Target, a SnoaL-like protein from Ilumatobacter fluminis: MGDDTTTIDAAELDARCARFFQYSAAHAWDALANLCSPDTVFAQNGHDTDLAGLLAMVDGLTSSGIEYSYSNVRRVVAPEARTVVEQHHVILRRGDGVEATPDACIVMQFDEDGAITRVEEYLDTAALAPLFA

Starting nanobody (VHH): QVQLVESGGALVQPGGSLRLSCAASGFTGSPLLMRWYRQAPGKEREWVAGMFVPLHVTSYEDSVKGRFTISRDDARNTVYLQMNSLKPEDTAVYYCNVYARRDYWGQGTQVTVSS

The predicted pose of the binder on its target:
Amino acid sequence: MGDDTTTIDAAELDARCARFFQYSAAHAWDALANLCSPDTVFAQNGHDTDLAGLLAMVDGLTSSGIEYSYSNVRRVVAPEARTVVEQHHVILRRGDGVEATPDACIVMQFDEDGAITRVEEYLDTAALAPLFA
Amino acid sequence: QVQLVESGGALVQPGGSLRLSCAASGFTGSPLLMRWYRQAPGKEREWVAGMFVPLHVTSYEDSVKGRFTISRDDARNTVYLQMNSLKPEDTAVYYCNVYARRDYWGQGTQVTVSS
């Protein structure tokens, strides 16, 4: 008769989204993986990958000397849809001091247990122009 | 040691197509950027197209957009430039560039578009 399933409210969804990006910026990949279901899809501008693909992309950035961080964070939570939308700036700094600050919009989806199932990023690629110099 | 080997330059008629290749080897990590530049006689070298490798983002100089396509064979660190609808003003030496902590340049391949 009792329902042992925890209902995930808006504040918890908000906090899980915030933790995801905190762990990403800190390279705390085990902690990040623990927020995610085993089959989480990561998408960027319409191109899907998995957690291993995300980590390979970040390894490409860091092995080339790119540091990244997030700023100007804003979130909207739709708890009935188990969805968080986050907008932020990604600050990409190359080791020689070149910087790019693309805007990003991320749609994050959760299952009924609060695990992340999809992280869908739309990134302003025109803002990457300084990195091509 | 790092090696860049370009190929595919040729003489073609206006409206024709060419595919340039650049085989990059000897890198001990992932390249950050893979780019094409060109230099026409009497002009400064100009950027043509590039790929920011970790994010798979491509970008093009305006005069080639819609006509040229940069692509990559991820397994081999080989980058291609597919050039369609070629015009006489595309005549230049085309250079491959790879950035991986510093710039590496190929020797160039000549593309001539003439009737």

The target site comprised helical residues Met57, Gly60, Leu61, Ser63, Ser64, Thr125, Leu128, Ala129, Leu131 and Phe132, strand residues Gln44, His47, Ile66, Leu92 and Arg94, and loop residues Gly65 and Ala133. Numbering is sequential along each chain and follows no antibody scheme. All structures and binding effects were computed, not observed. Each design was made from, and compared with, the best so far, termed the reference, which was initially the starting nanobody.

Design 1 combined G50W and P54L in CDR2, and its predicted interaction lost much strength against the reference. Binder Gly50 had grazed target Phe132, while Pro54 had rested against target Gly60 and Leu61. The variant could not be placed reliably. Tryptophan may have been too bulky, or the loop may have needed proline's rigidity, but the effects were not separated.

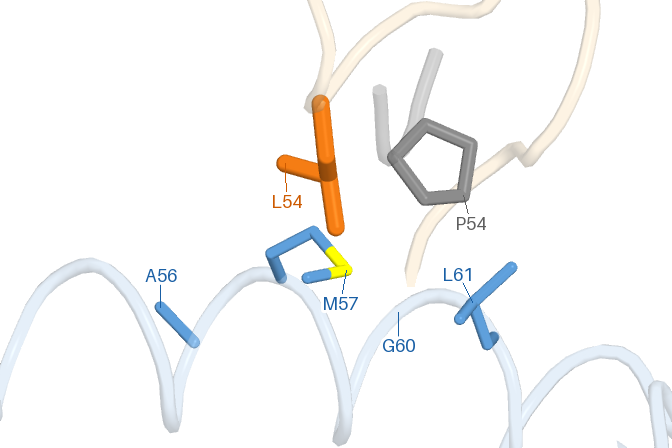
P54L overlaid on the reference pose, with the old side chain gray, the new one orange, and target Ala56, Met57, Gly60 and Leu61 blue. Throughout, dashed lines are the polar contacts of just the one model drawn; the discussion ignores those that don't recur across predictions.

Design 2 paired S30E in CDR1 with F52L in CDR2, and the computed effect on binding was positive. Ser30 had formed a backbone hydrogen bond to target Ser64, which Glu30 only brushed. Phe52 had contacted target Leu61, Leu131 and Phe132; Leu52 kept only Phe132, while binder Leu55 gained contact with Leu61. A smaller residue at 52 may have let the loop settle differently, although neither mutation could be credited alone. Both were carried forward.

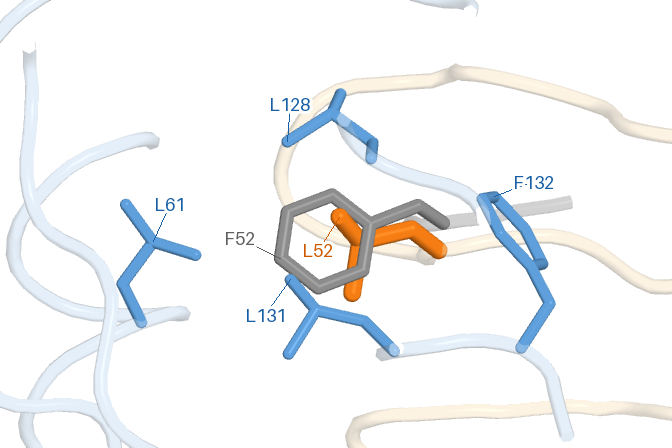
F52L with target Leu61, Leu128, Leu131 and Phe132.

In design 3, predicted binding after the CDR1 mutation L33M was weaker. Methionine lay against target Leu131 and Phe132, as leucine had, and binder Arg101 gained contact with target Ser64. The contacts did not explain the loss, though ordering the more flexible methionine may have carried a cost.

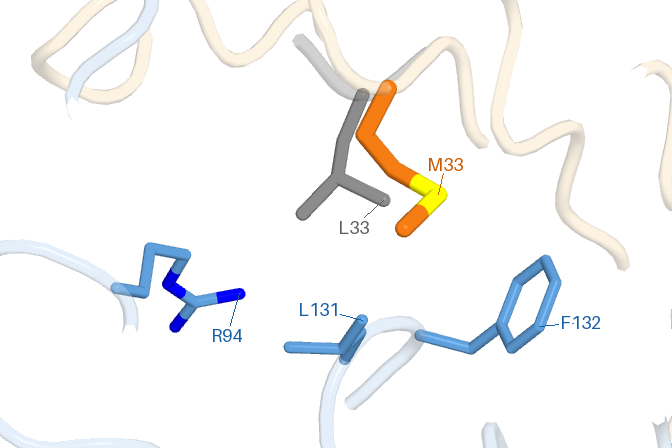
L33M with target Arg94, Leu131 and Phe132.

Design 4 carried P54I in CDR2 and Y99E in CDR3, and its modelled interaction fell far below the reference in strength. Ile54 kept proline's contacts with target Gly60 and Leu61 and added Met57, but binder Leu55 lost Leu61. Glu99 formed a salt bridge with target Arg94, against which tyrosine had packed. The new charge pair may not have repaid the loss of an aromatic ring or of a rigid proline.

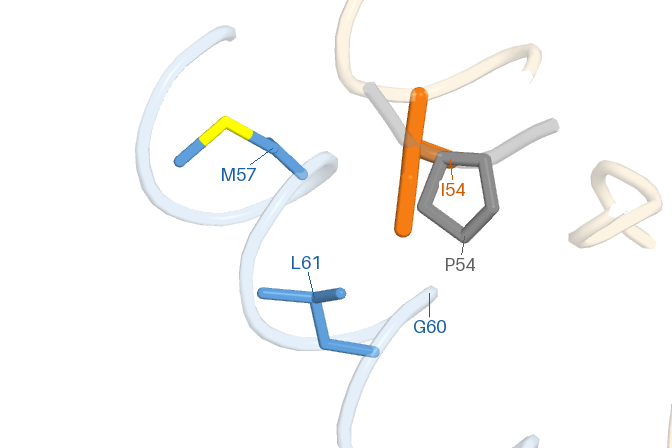
P54I with target Met57, Gly60 and Leu61.

In design 5, the predicted effect of R35H in CDR1 on binding was strongly negative. Despite lying near the like charge of target Arg94, Arg35 had hydrogen-bonded to the backbone of target Phe132 and Ala133. His35 merely leaned on Phe132. The shorter side chain probably could not reach those backbone groups, a loss that seemed to outweigh any relief of repulsion.

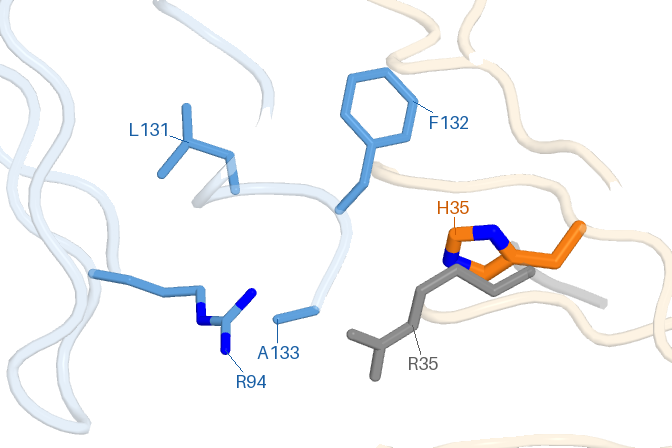
R35H with target Arg94, Leu131, Phe132 and Ala133.

In design 6, computed binding after L33K and G50N was much weaker. Leu33 had sat against target Leu131 and Phe132, with binder Gly50 at the edge of Phe132, and no dependable pose emerged for the variant. Both mutations brought polar groups toward a hydrophobic patch, where shedding water would probably be costly.

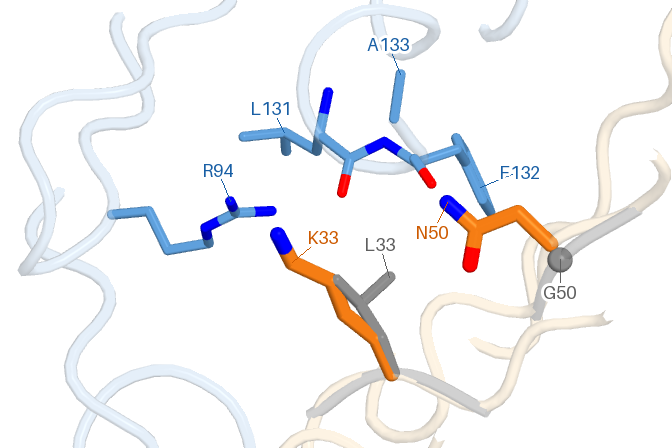
L33K and G50N overlaid on the reference pose, with target Arg94, Leu131, Phe132 and Ala133.

Design 7 carried Y99I alone, and its predicted interaction lost a great deal of strength against the reference. Tyr99 had lain against target Arg94, whereas Ile99 found no consistent partner. A flat aromatic ring can associate favorably with arginine, and the shorter, branched isoleucine apparently could not replace it through hydrophobicity alone.

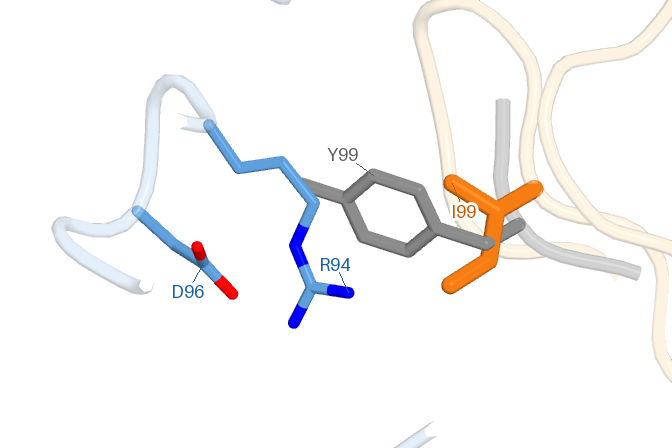
Y99I with target Arg94 and Asp96.

In design 8, the modelled effect of L33K alone on binding was sharply negative. Leucine's packing against target Leu131 and Phe132 gave way to an uncertain binding mode. Lysine was thus sufficient for a large loss without G50N, plausibly because it placed a positive charge beside both the hydrophobic patch and target Arg94.

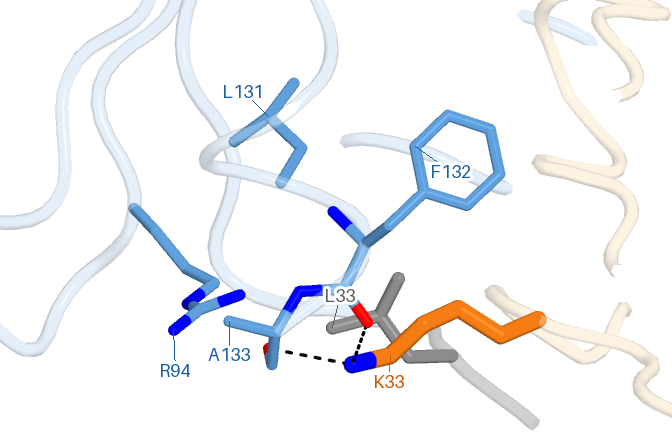
L33K with target Arg94, Leu131, Phe132 and Ala133.

In design 9, binding after L33M, T58K and R101V was predicted to be weaker. Met33 again preserved the contacts with target Leu131 and Phe132. In CDR2, Lys58 lost threonine's marginal contact with Phe132. In CDR3, Arg101 had hydrogen-bonded to the backbone of target Ser63, whereas Val101 only skimmed Ser63 and Ser64. Because L33M was unfavorable alone, the cost of the other mutations remained unclear.

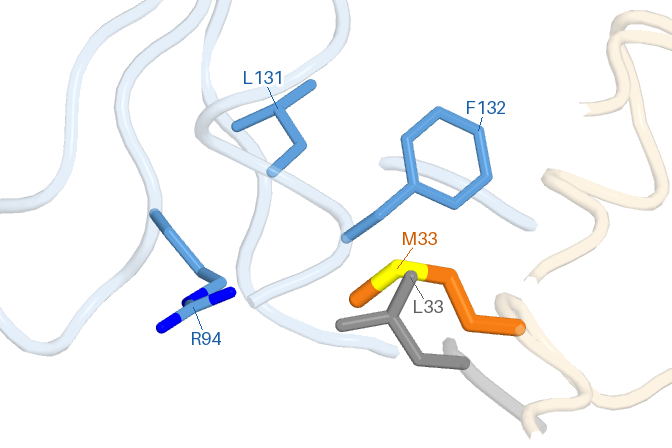
L33M in design 9, with target Arg94, Leu131 and Phe132.

Design 10 combined L32Q, L33K and R35Y in CDR1, and its computed interaction lost strength against the reference. Of Leu32's contacts with target Ser64, Ile66 and Arg94, Gln32 kept only Ser64. Lys33 lost the hydrophobic packing and lay near the positive Arg94. Tyr35 contacted target Phe132 and bonded to its backbone, but not to that of Ala133. Binder Leu52 gained target Leu131, and binder Leu55 lost target Met57. The penalty was milder than for L33K alone, perhaps because removing Arg35 eased the crowding of positive charges.

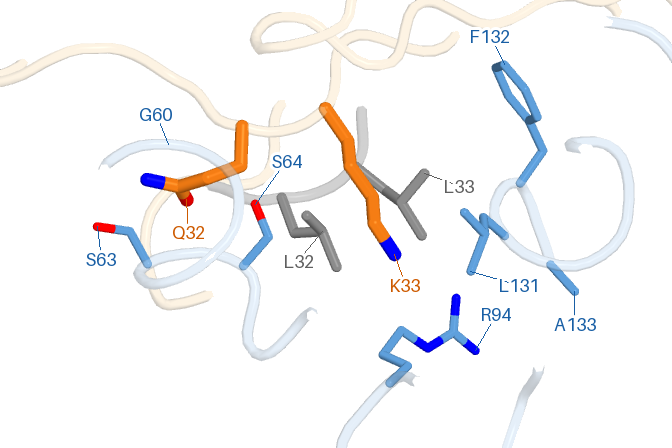
L32Q and L33K with target residues including Ser64, Arg94, Leu131 and Phe132.

In design 11, the predicted effect of R35Y, G50Q and P54S on binding was strongly negative. The mutations replaced the arginine that bonded to the target backbone, the glycine beside target Phe132 and the proline against target Gly60 and Leu61. No convincing complex was obtained. Tyr35 had been compatible with a pose in design 10, so crowding or loosening of CDR2 was a plausible, unproven cause.

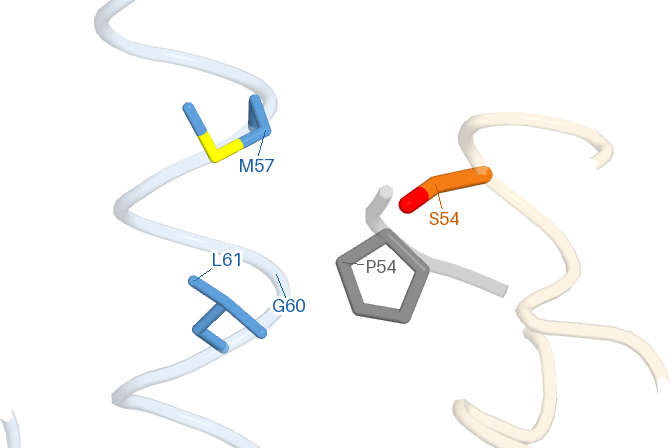
P54S overlaid on the reference pose, with target Met57, Gly60 and Leu61.

In design 12, modelled binding after the CDR2 mutation H56R was stronger. His56 had made no persistent contact, whereas Arg56 lay against target His47 and hydrogen-bonded to it. The longer side chain appeared to extend the interface to this strand residue. H56R joined S30E and F52L in the reference.

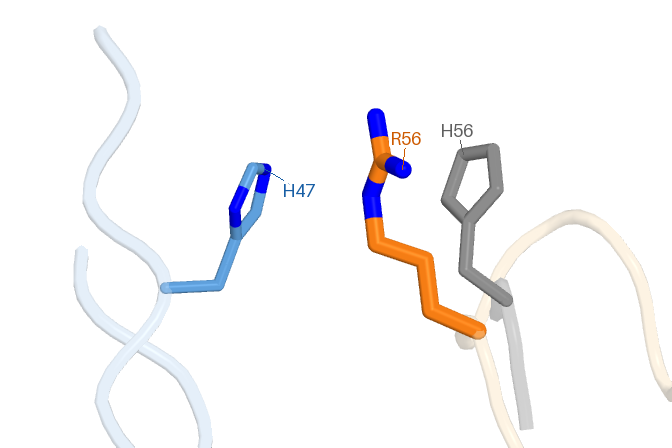
H56R with target His47.

Design 13 carried L33P and T58L, and its predicted interaction lost much of the reference's strength. In that reference, Leu33 had packed against target Phe132 and Thr58 had touched it only lightly. The variant had no well-defined position on the target. Proline may have removed packing and distorted CDR1, although a contribution from T58L could not be excluded.

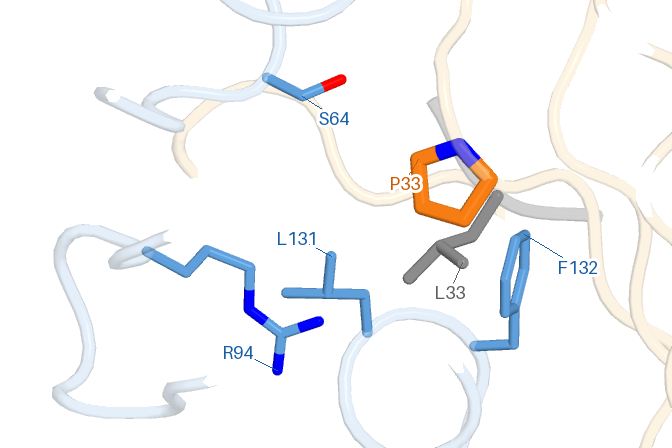
L33P with target Ser64, Arg94, Leu131 and Phe132.

Design 14 combined G29F, L32A and L33F in CDR1, and the computed effect on binding was strongly positive. Phe29 reached target Ser63, whereas glycine had lacked a stable contact. Ala32 gave up leucine's packing against target Leu61, Ser64 and Ile66, only grazing Gly60 and Ser64. Phe33 retained target Phe132 and added Ser64. Elsewhere, binder Arg35, framework Trp47 and Leu52 gained packing against target Phe132, Ala133 and Ile66, respectively, while binder Arg101 lost a hydrogen bond to the Ser63 backbone. Shrinking residue 32 may have made room for the new rings, but no mutation was tested alone. All three entered the reference.

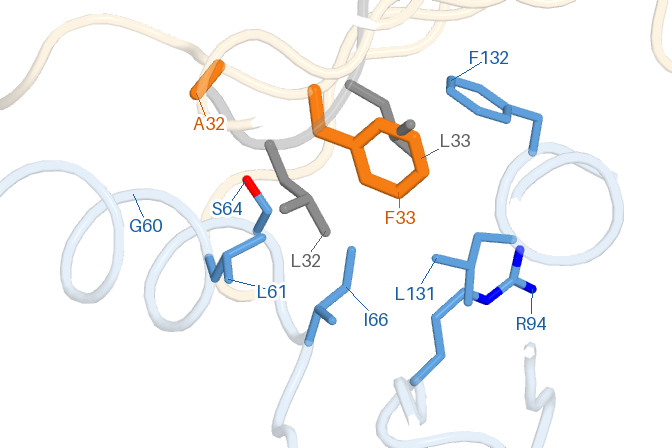
L33F and L32A with target residues including Leu61, Ser64, Ile66 and Phe132.

In design 15, predicted binding after F33Q, R56L and Y99L was far weaker. Phe33 had contacted target Ser64 and Phe132, Arg56 had bonded to target His47, and Tyr99 had by then come to lie against target Ser64 and Gly65. The variant yielded no trustworthy pose. Losing aromatic surface and a hydrogen-bond donor probably weakened several parts of the interface together.

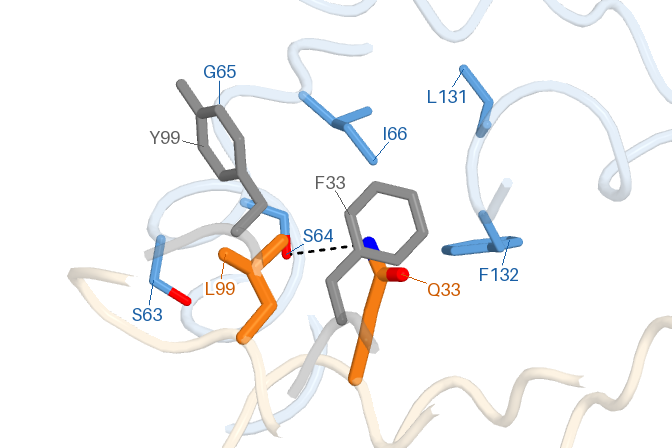
F33Q and Y99L with target Ser63, Ser64, Gly65, Ile66, Leu131 and Phe132.

The best overall was design 14, which carried G29F, S30E, L32A, L33F, F52L and H56R. Its interface was modelled with confidence, and its predicted binding was far stronger than that of the starting nanobody.

Its sequence: QVQLVESGGALVQPGGSLRLSCAASGFTFEPAFMRWYRQAPGKEREWVAGMLVPLRVTSYEDSVKGRFTISRDDARNTVYLQMNSLKPEDTAVYYCNVYARRDYWGQGTQVTVSS

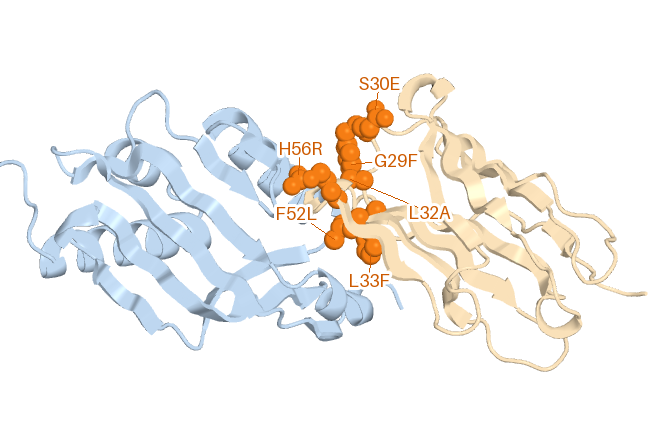
The whole final complex, with the target pale blue, the binder pale orange and side chains that differ from the start as orange spheres.

Overall, the predictions favored hydrophobic coverage of the target's helices, supported by long hydrogen-bond donors. Target Phe132 was central, surrounded by binder Phe33, Arg35, Trp47, Leu52, Val57 and Ser59, while binder Pro54 and Leu55 covered the region around target Leu61. In the binder, position 33 was best served by leucine or, together with a small residue at 32 and an aromatic one at 29, by phenylalanine. Single mutations supported arginine at 35 for the target backbone at Phe132, arginine at 56 for target His47, and tyrosine at 99. Leu52 was favored in combination with Glu30.

The predictions disfavored lysine and, less severely, methionine at binder position 33, as well as histidine at 35 and isoleucine at 99. Every design that replaced Gly50 or Pro54, or put proline or glutamine at 33, also fared much worse, although always alongside other mutations. A new salt bridge or added contact was not by itself a sign of stronger predicted binding.